The target is cofilin, whose residues appear below without a chain prefix: MEYVLLSRSGVAVADASLGAFNDLKLGKKYKFIIFKLNDSKTEIVVEETSTEQDYDAFLEKLPENDCKYAIYDFEYEIGNGEGKRSKIVFFTWSPDTAPIRAKMVYASSKDALRKALNGISTDIQGTDFSEVAYESVLETVSRGAGSH

The starting antibody Fv, with heavy (HC) and light (LC) chains each numbered sequentially, is: VH: DVQLQESGPSLVKPSQTLSLTCSVTGDSIKNKLWSWIRKFPGNRLEYMGFVRSSTQAYYNPSLKSRISITRDTSKNQYYLDLNSVTTEDTATYYCANRSLRYWGQGTLVTVSA VL: DIVLTQSPATLSVTPGNSVSLSCRASQSIGDQLHWYQQKSHESPRLLIKYASELMSGIPSRFSGSGSGTDFTLSINSVETEDFGMYFCQQSLLLLRTFGGGTKLEIK

Co-folded model of the target and the binder:
Amino acid sequence: MEYVLLSRSGVAVADASLGAFNDLKLGKKYKFIIFKLNDSKTEIVVEETSTEQDYDAFLEKLPENDCKYAIYDFEYEIGNGEGKRSKIVFFTWSPDTAPIRAKMVYASSKDALRKALNGISTDIQGTDFSEVAYESVLETVSRGAGSH
Amino acid sequence: DVQLQESGPSLVKPSQTLSLTCSVTGDSIKNKLWSWIRKFPGNRLEYMGFVRSSTQAYYNPSLKSRISITRDTSKNQYYLDLNSVTTEDTATYYCANRSLRYWGQGTLVTVSA
Amino acid sequence: DIVLTQSPATLSVTPGNSVSLSCRASQSIGDQLHWYQQKSHESPRLLIKYASELMSGIPSRFSGSGSGTDFTLSINSVETEDFGMYFCQQSLLLLRTFGGGTKLEIK
Repeated sequence: MEYVLLSRSGVAVADASLGAFNDLKLGKKYKFIIFKLNDSKTEIVVEETSTEQDYDAFLEKLPENDCKYAIYDFEYEIGNGEGKRSKIVFFTWSPDTAPIRAKMVYASSKDALRKALNGISTDIQGTDFSEVAYESVLETVSRGAGSH
Repeated sequence: DVQLQESGPSLVKPSQTLSLTCSVTGDSIKNKLWSWIRKFPGNRLEYMGFVRSSTQAYYNPSLKSRISITRDTSKNQYYLDLNSVTTEDTATYYCANRSLRYWGQGTLVTVSA
Repeated sequence: DIVLTQSPATLSVTPGNSVSLSCRASQSIGDQLHWYQQKSHESPRLLIKYASELMSGIPSRFSGSGSGTDFTLSINSVETEDFGMYFCQQSLLLLRTFGGGTKLEIK
């Protein structure tokens, strides 16, 4: 079954994008998903899925000169090794060196994707490594959900 | 199969700039994160920093005023420049990827008058 | 900075015996700890990532355990090829840091 969600920019969300998200969220099939707008800027599509646990592998998918969206199944430990928790983190990657038009289109298209994805606990806006570094995301995820 | 190889001088005088090259084969350096690490006499390892696929880099704060890490994608190489060296900079220098999975063979650089 | 303290500094062992190497972090790092072996005249070799995940091609006599601040590398029935330096390394922070190393040598 295929359906389309529209945004203020008129961008739709591909069925494969929703499928990949559900595979990550419900099936734990992927560690992260990279999304992009297709060439015509009419649809948000999956660029890549990955099972790699290394957070740096994820960072390498965030280009210097372009925008992306991403979903990461972020695993972390509470306190001093009391076991792991997992939060689904939504990234908007919009580096300063990306074309201004790309930044505008990705900003206006974010809501279409974000509203289609249920169960996201944390949103991260990233323009550089410091904002998306593992320790920065950890601090945000640990604080936002009643860091206890 | 990714391979890294350091090259550069083995002897540098105090106050000069230590300059090293890492040549990468088996993969493109574009859009990946590449590191420099050094090992001092006595087996202490120090992470020096990394370069992103462009002009962005991260530097160990203890080296921030003296270090520069750059790249040249057309040669598939990245570089270390460490300014104003002293004998305390004598070490074996390694290039590696960001996850420290793939390492070069290391090159010993001695800083001596 | 996260300080990693390895003990013992030197461990002398007869081949065939088993050993454990300790790494302690100055703050909790979850499972963000990795183990390396470095033999003479070689570059570091990644043995174990994320505290307990054995890398492909590493003999099963190697294993890792721990989380938070206390980590252990175990070598069951040490072989002559295992002698060398062992380092732990944390990946929690952008600034990676290493332990001071444990030298495993023949008794």

All structures and binding effects here are model predictions, and experiments might show something different.

## Variant 1: LC Y50

What does LC Y50->R do in CDR-L2?

Predicted affinity stays about the same. The tyrosine lies against Q53 and D54 and hydrogen bonds to the Q53 backbone, whereas arginine forms a salt bridge with D54. Elsewhere, new contacts with E77 and F129 appear, but HC K32 and HC L33 lose interactions with E60. Gains and losses seem to cancel, and the starting design remains the running best.

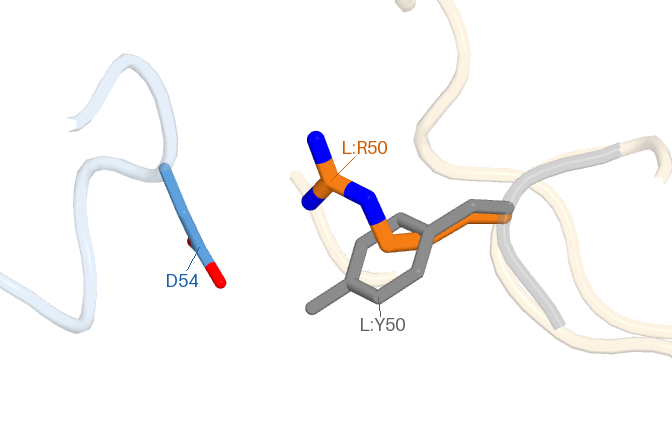
LC Y50->R near D54, with the old binder laid onto the new pose; in close-ups the old side chain is gray, the new one orange and target residues blue. The close-ups each come from a single predicted structure, whose polar contacts are dashed; the discussion ignores those that don't recur across predictions.

## Variant 2: HC S53

How does HC S53->N, in CDR-H2, affect the complex?

It is computed to be roughly neutral. Serine only grazes E64, while asparagine rests against it and makes a hydrogen bond. The neighboring HC R52 loses its own contact with E64, so one interaction may simply replace another. The substitution is not kept.

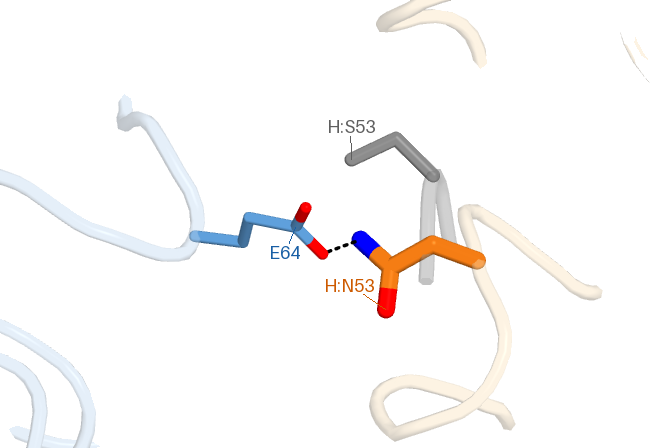
HC S53->N beside E64.

## Variant 3: LC D31

What follows from LC D31->Y in CDR-L1?

There is little change in predicted affinity. The aspartate's salt bridge with K84 gives way to tyrosine packing against that lysine. LC K49 gains a salt bridge with D54, and HC R52 loses contact with E64. The original charge pair appears replaceable, but the running best is unchanged.

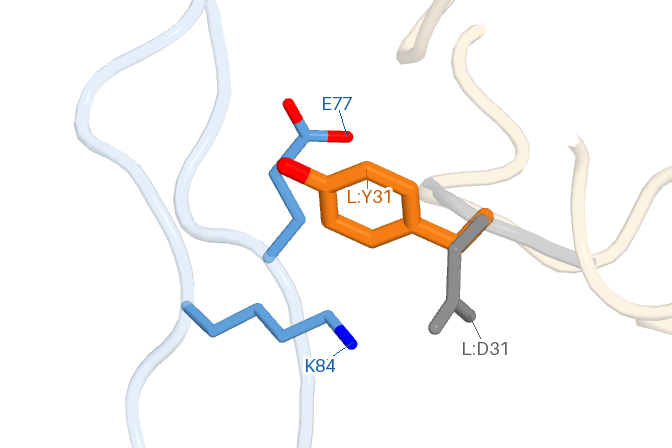
LC D31->Y with E77 and K84.

## Variant 4: LC L94

In CDR-L3, what is the effect of LC L94->R?

Predicted affinity falls sharply. Arginine keeps the leucine's contact with A133 and its backbone hydrogen bond to E135, and adds packing against E135. However, HC L33 and HC F50 both lose contact with F129. A long, charged side chain here may disturb the nearby hydrophobic cluster. Leucine stays.

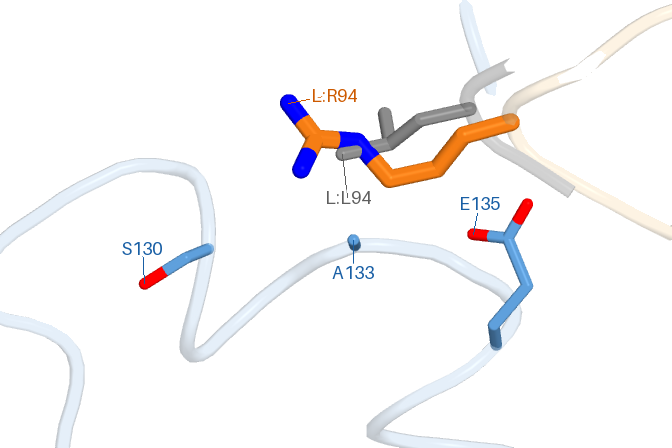
LC L94->R with S130, A133 and E135.

## Variant 5: LC Q32 and LC R96

How do LC Q32->F in CDR-L1 and LC R96->K in CDR-L3 fare together?

The pair is predicted to destabilize the complex. Phenylalanine lies against Y134 as glutamine does, lysine retains the salt bridge with D56, and LC L94 gains contact with F129. These contacts do not explain the decline, and neither substitution can be singled out. Both are dropped.

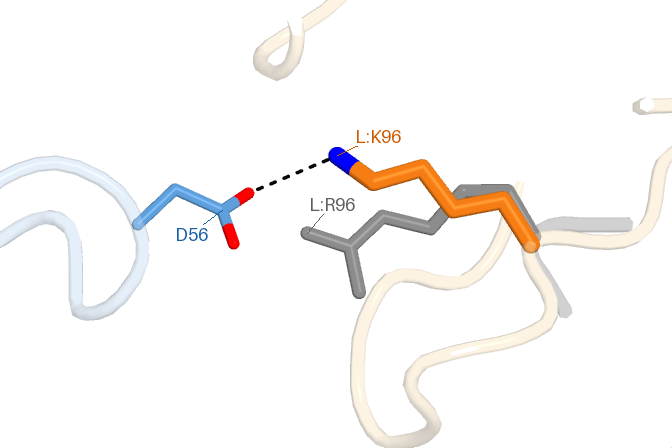
LC R96->K beside D56.

## Variant 6: HC L33 and HC S53

What happens with HC L33->K in CDR-H1 plus HC S53->F in CDR-H2?

The predicted effect is strongly negative, and the variant cannot be placed reliably on cofilin, so its contacts are unknown. The original leucine touches E60 and F129 and makes a backbone hydrogen bond to E60, while the serine sits just within reach of E64. A charge beside F129 or a bulky ring beside E64 could be responsible. Neither is kept.

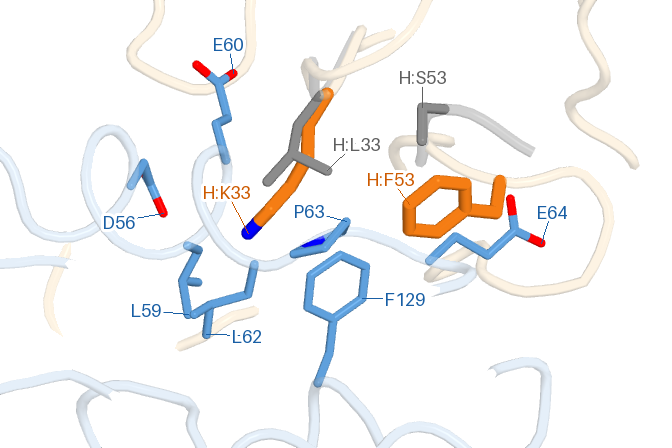
HC L33->K and HC S53->F laid onto the earlier design's pose, with target residues including E60, E64 and F129.

## Variant 7: HC S53

What does HC S53->G do to the CDR-H2 interface?

Predicted affinity rises. Glycine has as little contact with E64 as serine does, but HC S54 and HC T55 gain backbone hydrogen bonds to that glutamate, while HC R52 loses its contact with it. Glycine allows backbone angles that other residues disfavor, which may let the loop settle around E64 in a way asparagine does not. This variant becomes the running best.

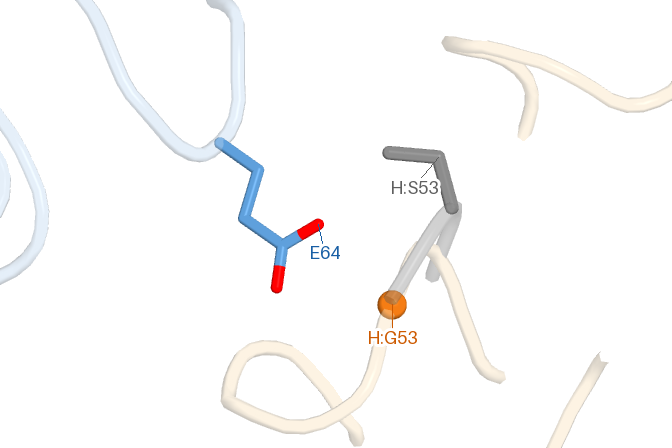
HC S53->G beside E64.

## Variant 8: HC R98 and HC S99

How does the complex respond to HC R98->N with HC S99->G, both in CDR-H3?

Predicted affinity decreases greatly. Asparagine still touches D56, but offers a neutral hydrogen bond in place of arginine's salt bridge. Serine only brushes D54 and D56, and glycine brushes D56 alone. The lost charge pair is a plausible cause, although added loop flexibility could contribute. The pair is discarded.

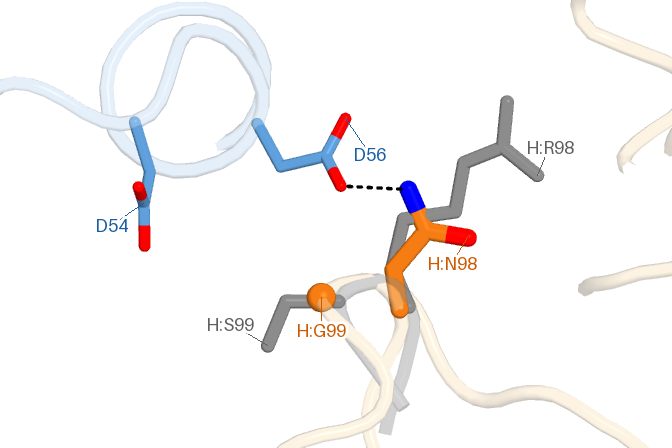
HC R98->N and HC S99->G with D54 and D56.

## Variant 9: HC T55

What comes of HC T55->A in CDR-H2?

The substitution is computed to be unfavorable. Threonine hydrogen bonds to E64 through both backbone and side chain, and rests against T97. Alanine loses both bonds and scarcely reaches T97, and HC S54 loses its backbone bond to E64 too. Threonine seems to support the loop's whole hold on this glutamate, and it stays.

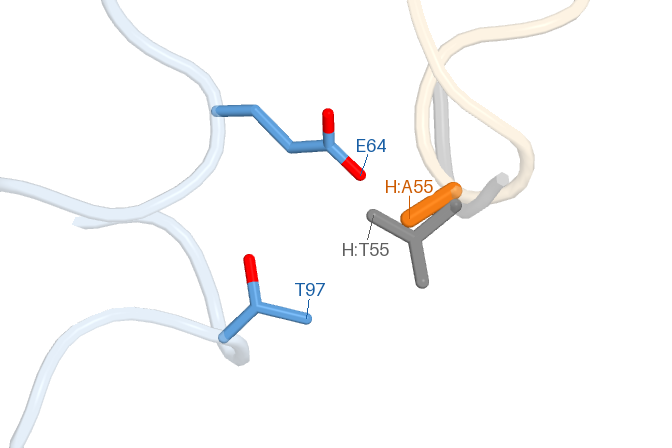
HC T55->A with E64 and T97.

## Variant 10: HC T55 and HC S99

What if HC T55->A is combined with HC S99->A in CDR-H3?

Predicted affinity falls relative to the running best. The same hydrogen bonds from HC S54 and HC T55 to E64 disappear, while alanine at HC 99 skims D54 and D56 just as serine does. Since HC T55->A alone gives a similar decline, it probably accounts for this one. Neither is carried forward.

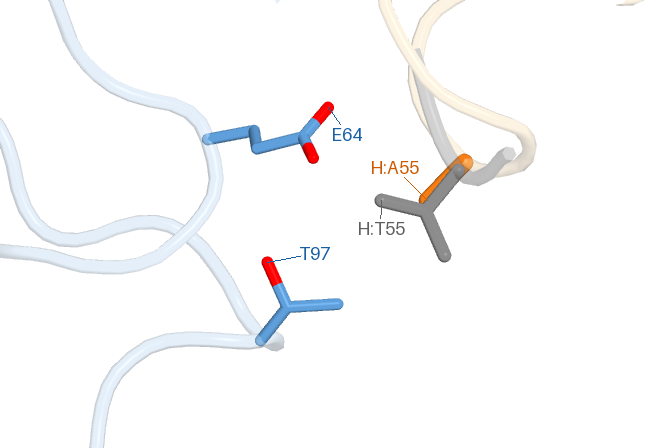
HC T55->A with E64 and T97.

## Variant 11: HC T55

How does HC T55->N compare with the running best?

Its predicted effect is negative. Asparagine can form hydrogen bonds, yet here it has only marginal contact with E64 and T97, and the HC S54 backbone bond to E64 is lost again. Polarity alone appears insufficient: the position likely needs threonine's branched shape and well-placed hydroxyl. Threonine is retained.

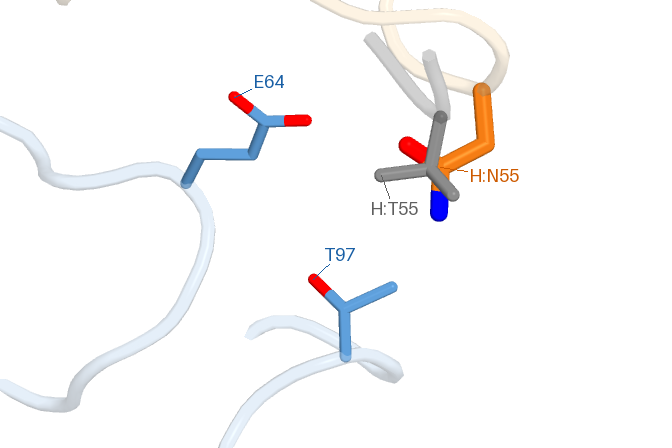
HC T55->N with E64 and T97.

## Variant 12: HC F50

What is the result of HC F50->W in CDR-H2?

It is predicted to destabilize the complex severely. Both rings contact F129, but with tryptophan, HC R98 shifts its salt bridge from D56 to D54 and LC Q32 loses contact with Y134. New contacts with P63 and A57 evidently do not compensate. The larger ring may push the binder out of register, and phenylalanine stays.

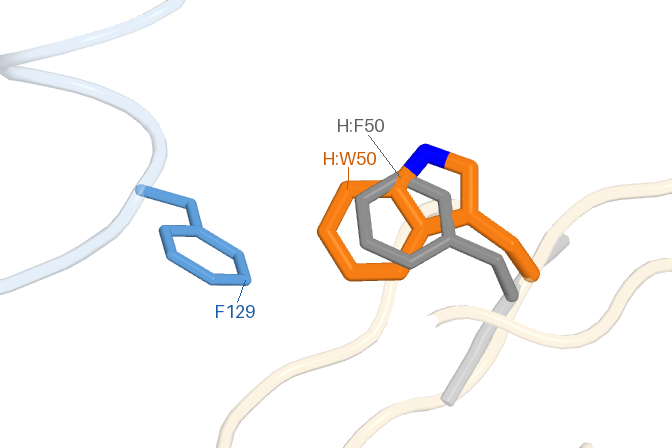
HC F50->W beside F129.

## Variant 13: LC L94

What does LC L94->N do in CDR-L3?

Predicted affinity decreases steeply. Asparagine preserves the backbone hydrogen bond to E135 but loses leucine's packing against A133, and HC S54 and HC T55 lose hydrogen bonds to E64. Together with the arginine result, this suggests that a hydrophobic side chain here helps seat both chains. The running best stands.

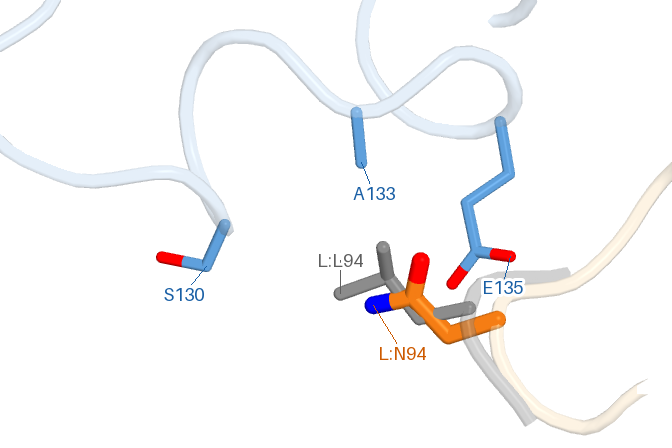
LC L94->N with S130, A133 and E135.

## Variant 14: HC R52

How does reversing a CDR-H2 charge with HC R52->D play out?

The change is computed to be unfavorable. Arginine donates hydrogen bonds to the backbone of L59 and L62 and lies against F129. Aspartate keeps the F129 contact, but cannot donate those bonds and brings a negative charge close to E64. Both differences probably count against it, and it is not adopted.

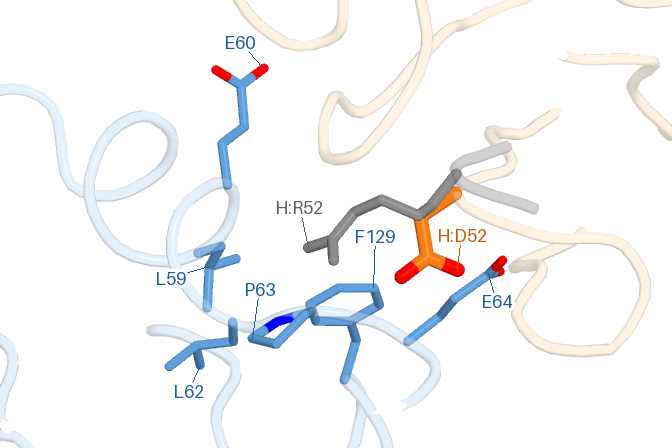
HC R52->D with target residues including L59, L62, E64 and F129.

## Variant 15: LC Q32 and LC L93

What happens when LC Q32->R in CDR-L1 accompanies LC L93->G in CDR-L3?

Predicted affinity increases. Arginine maintains the contact with Y134, while glycine gives up most of leucine's contact with E135. LC L92 gains a backbone-to-backbone hydrogen bond with E135, and HC R52 reaches P63, although HC R71 loses a salt bridge with E64. Glycine may let the loop approach more closely, and arginine suits an aromatic neighbor, but their contributions cannot be separated. Both enter the running best.

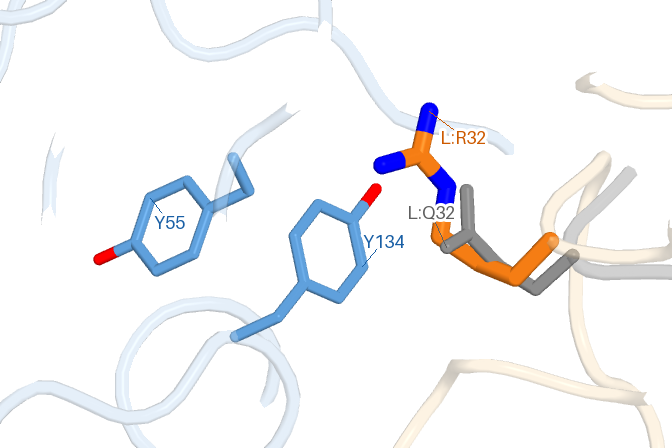
LC Q32->R with Y55 and Y134.

## Variant 16: HC R52 and LC Y50

What is the joint effect of HC R52->I in CDR-H2 and LC Y50->R in CDR-L2?

Predicted affinity falls by a wide margin. Isoleucine touches F129 but loses the P63 contact and the hydrogen bond to the L62 backbone. The LC arginine trades tyrosine's bonds to D54 and the Y55 backbone for contact with Q53 and a salt bridge with E75, and sits near the like-charged K84. Despite new bonds to E64 and Y134, HC L33 and HC F50 leave F129, and HC T55 leaves T97.

LC Y50->R is about neutral in the starting design, which casts suspicion on isoleucine, but the arginine sits differently here and may share the blame. Both are dropped.

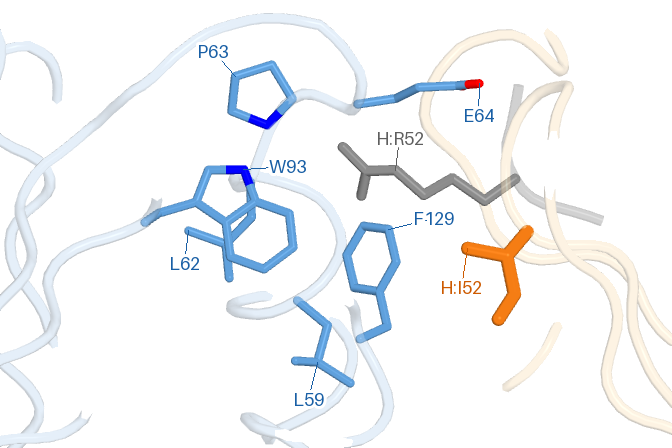
HC R52->I with target residues including L62, P63 and F129.

## Variant 17: HC R52

What does HC R52->K do in CDR-H2?

It is predicted to stabilize the complex. Lysine keeps the L62 backbone bond and the F129 contact, and exchanges contact with P63 for packing against E60 and a hydrogen bond to its backbone. HC S54 and HC T55 add interactions with E64, and HC Q56 bonds to the L62 backbone. Unlike aspartate or isoleucine, lysine remains a positive hydrogen bond donor, and its smaller tip may fit better than arginine's. It joins the running best.

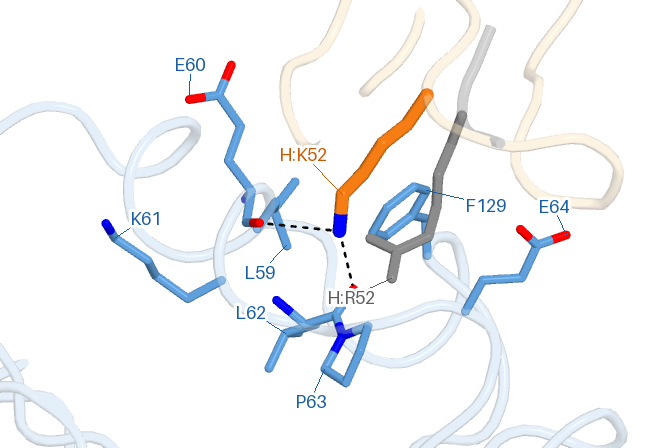
HC R52->K with target residues including E60, L62, E64 and F129.

## What cofilin wants from a binder

The best design overall carries HC R52->K, HC S53->G, LC Q32->R and LC L93->G. Its predicted affinity is far higher than the starting design's, and its interface is modelled with confidence.

Its sequence is: VH: DVQLQESGPSLVKPSQTLSLTCSVTGDSIKNKLWSWIRKFPGNRLEYMGFVKGSTQAYYNPSLKSRISITRDTSKNQYYLDLNSVTTEDTATYYCANRSLRYWGQGTLVTVSA VL: DIVLTQSPATLSVTPGNSVSLSCRASQSIGDRLHWYQQKSHESPRLLIKYASELMSGIPSRFSGSGSGTDFTLSINSVETEDFGMYFCQQSLGLLRTFGGGTKLEIK

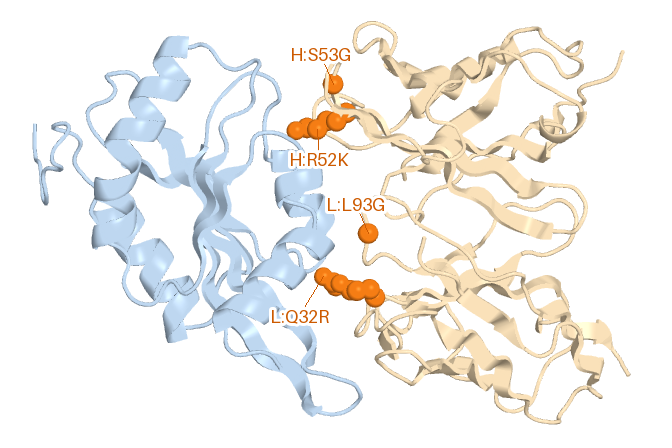
The whole final complex, with cofilin pale blue, the binder pale orange and side chains that differ from the start as orange spheres.

The predictions favor a hydrophobic cluster around helical F129, formed by HC L33, HC F50 and LC L94, with the last also covering S130 and A133. Around it, they favor positive side chains facing the acidic helix: HC R98 and LC R96 at D56, and HC K52 at E60 and the L62 backbone.

The loop residue E64 is best served by hydrogen bonds from HC S54 and HC T55, with glycine at HC 53. At Y134 and E135, the favored combination is LC R32 with LC G93, which comes with a backbone bond from LC L92. The contacts of LC D31 and LC Y50 appear more tolerant, at least in the starting design.

The predictions argue against a larger ring at HC 50, a polar or charged residue at LC 94, an acid at HC 52, and alanine or asparagine at HC 55. Paired substitutions also suggest caution about removing the charge at HC 98 or adding one at HC 33. Overall, they favor changes that let neighboring loop residues form hydrogen bonds while the packing around F129 stays intact.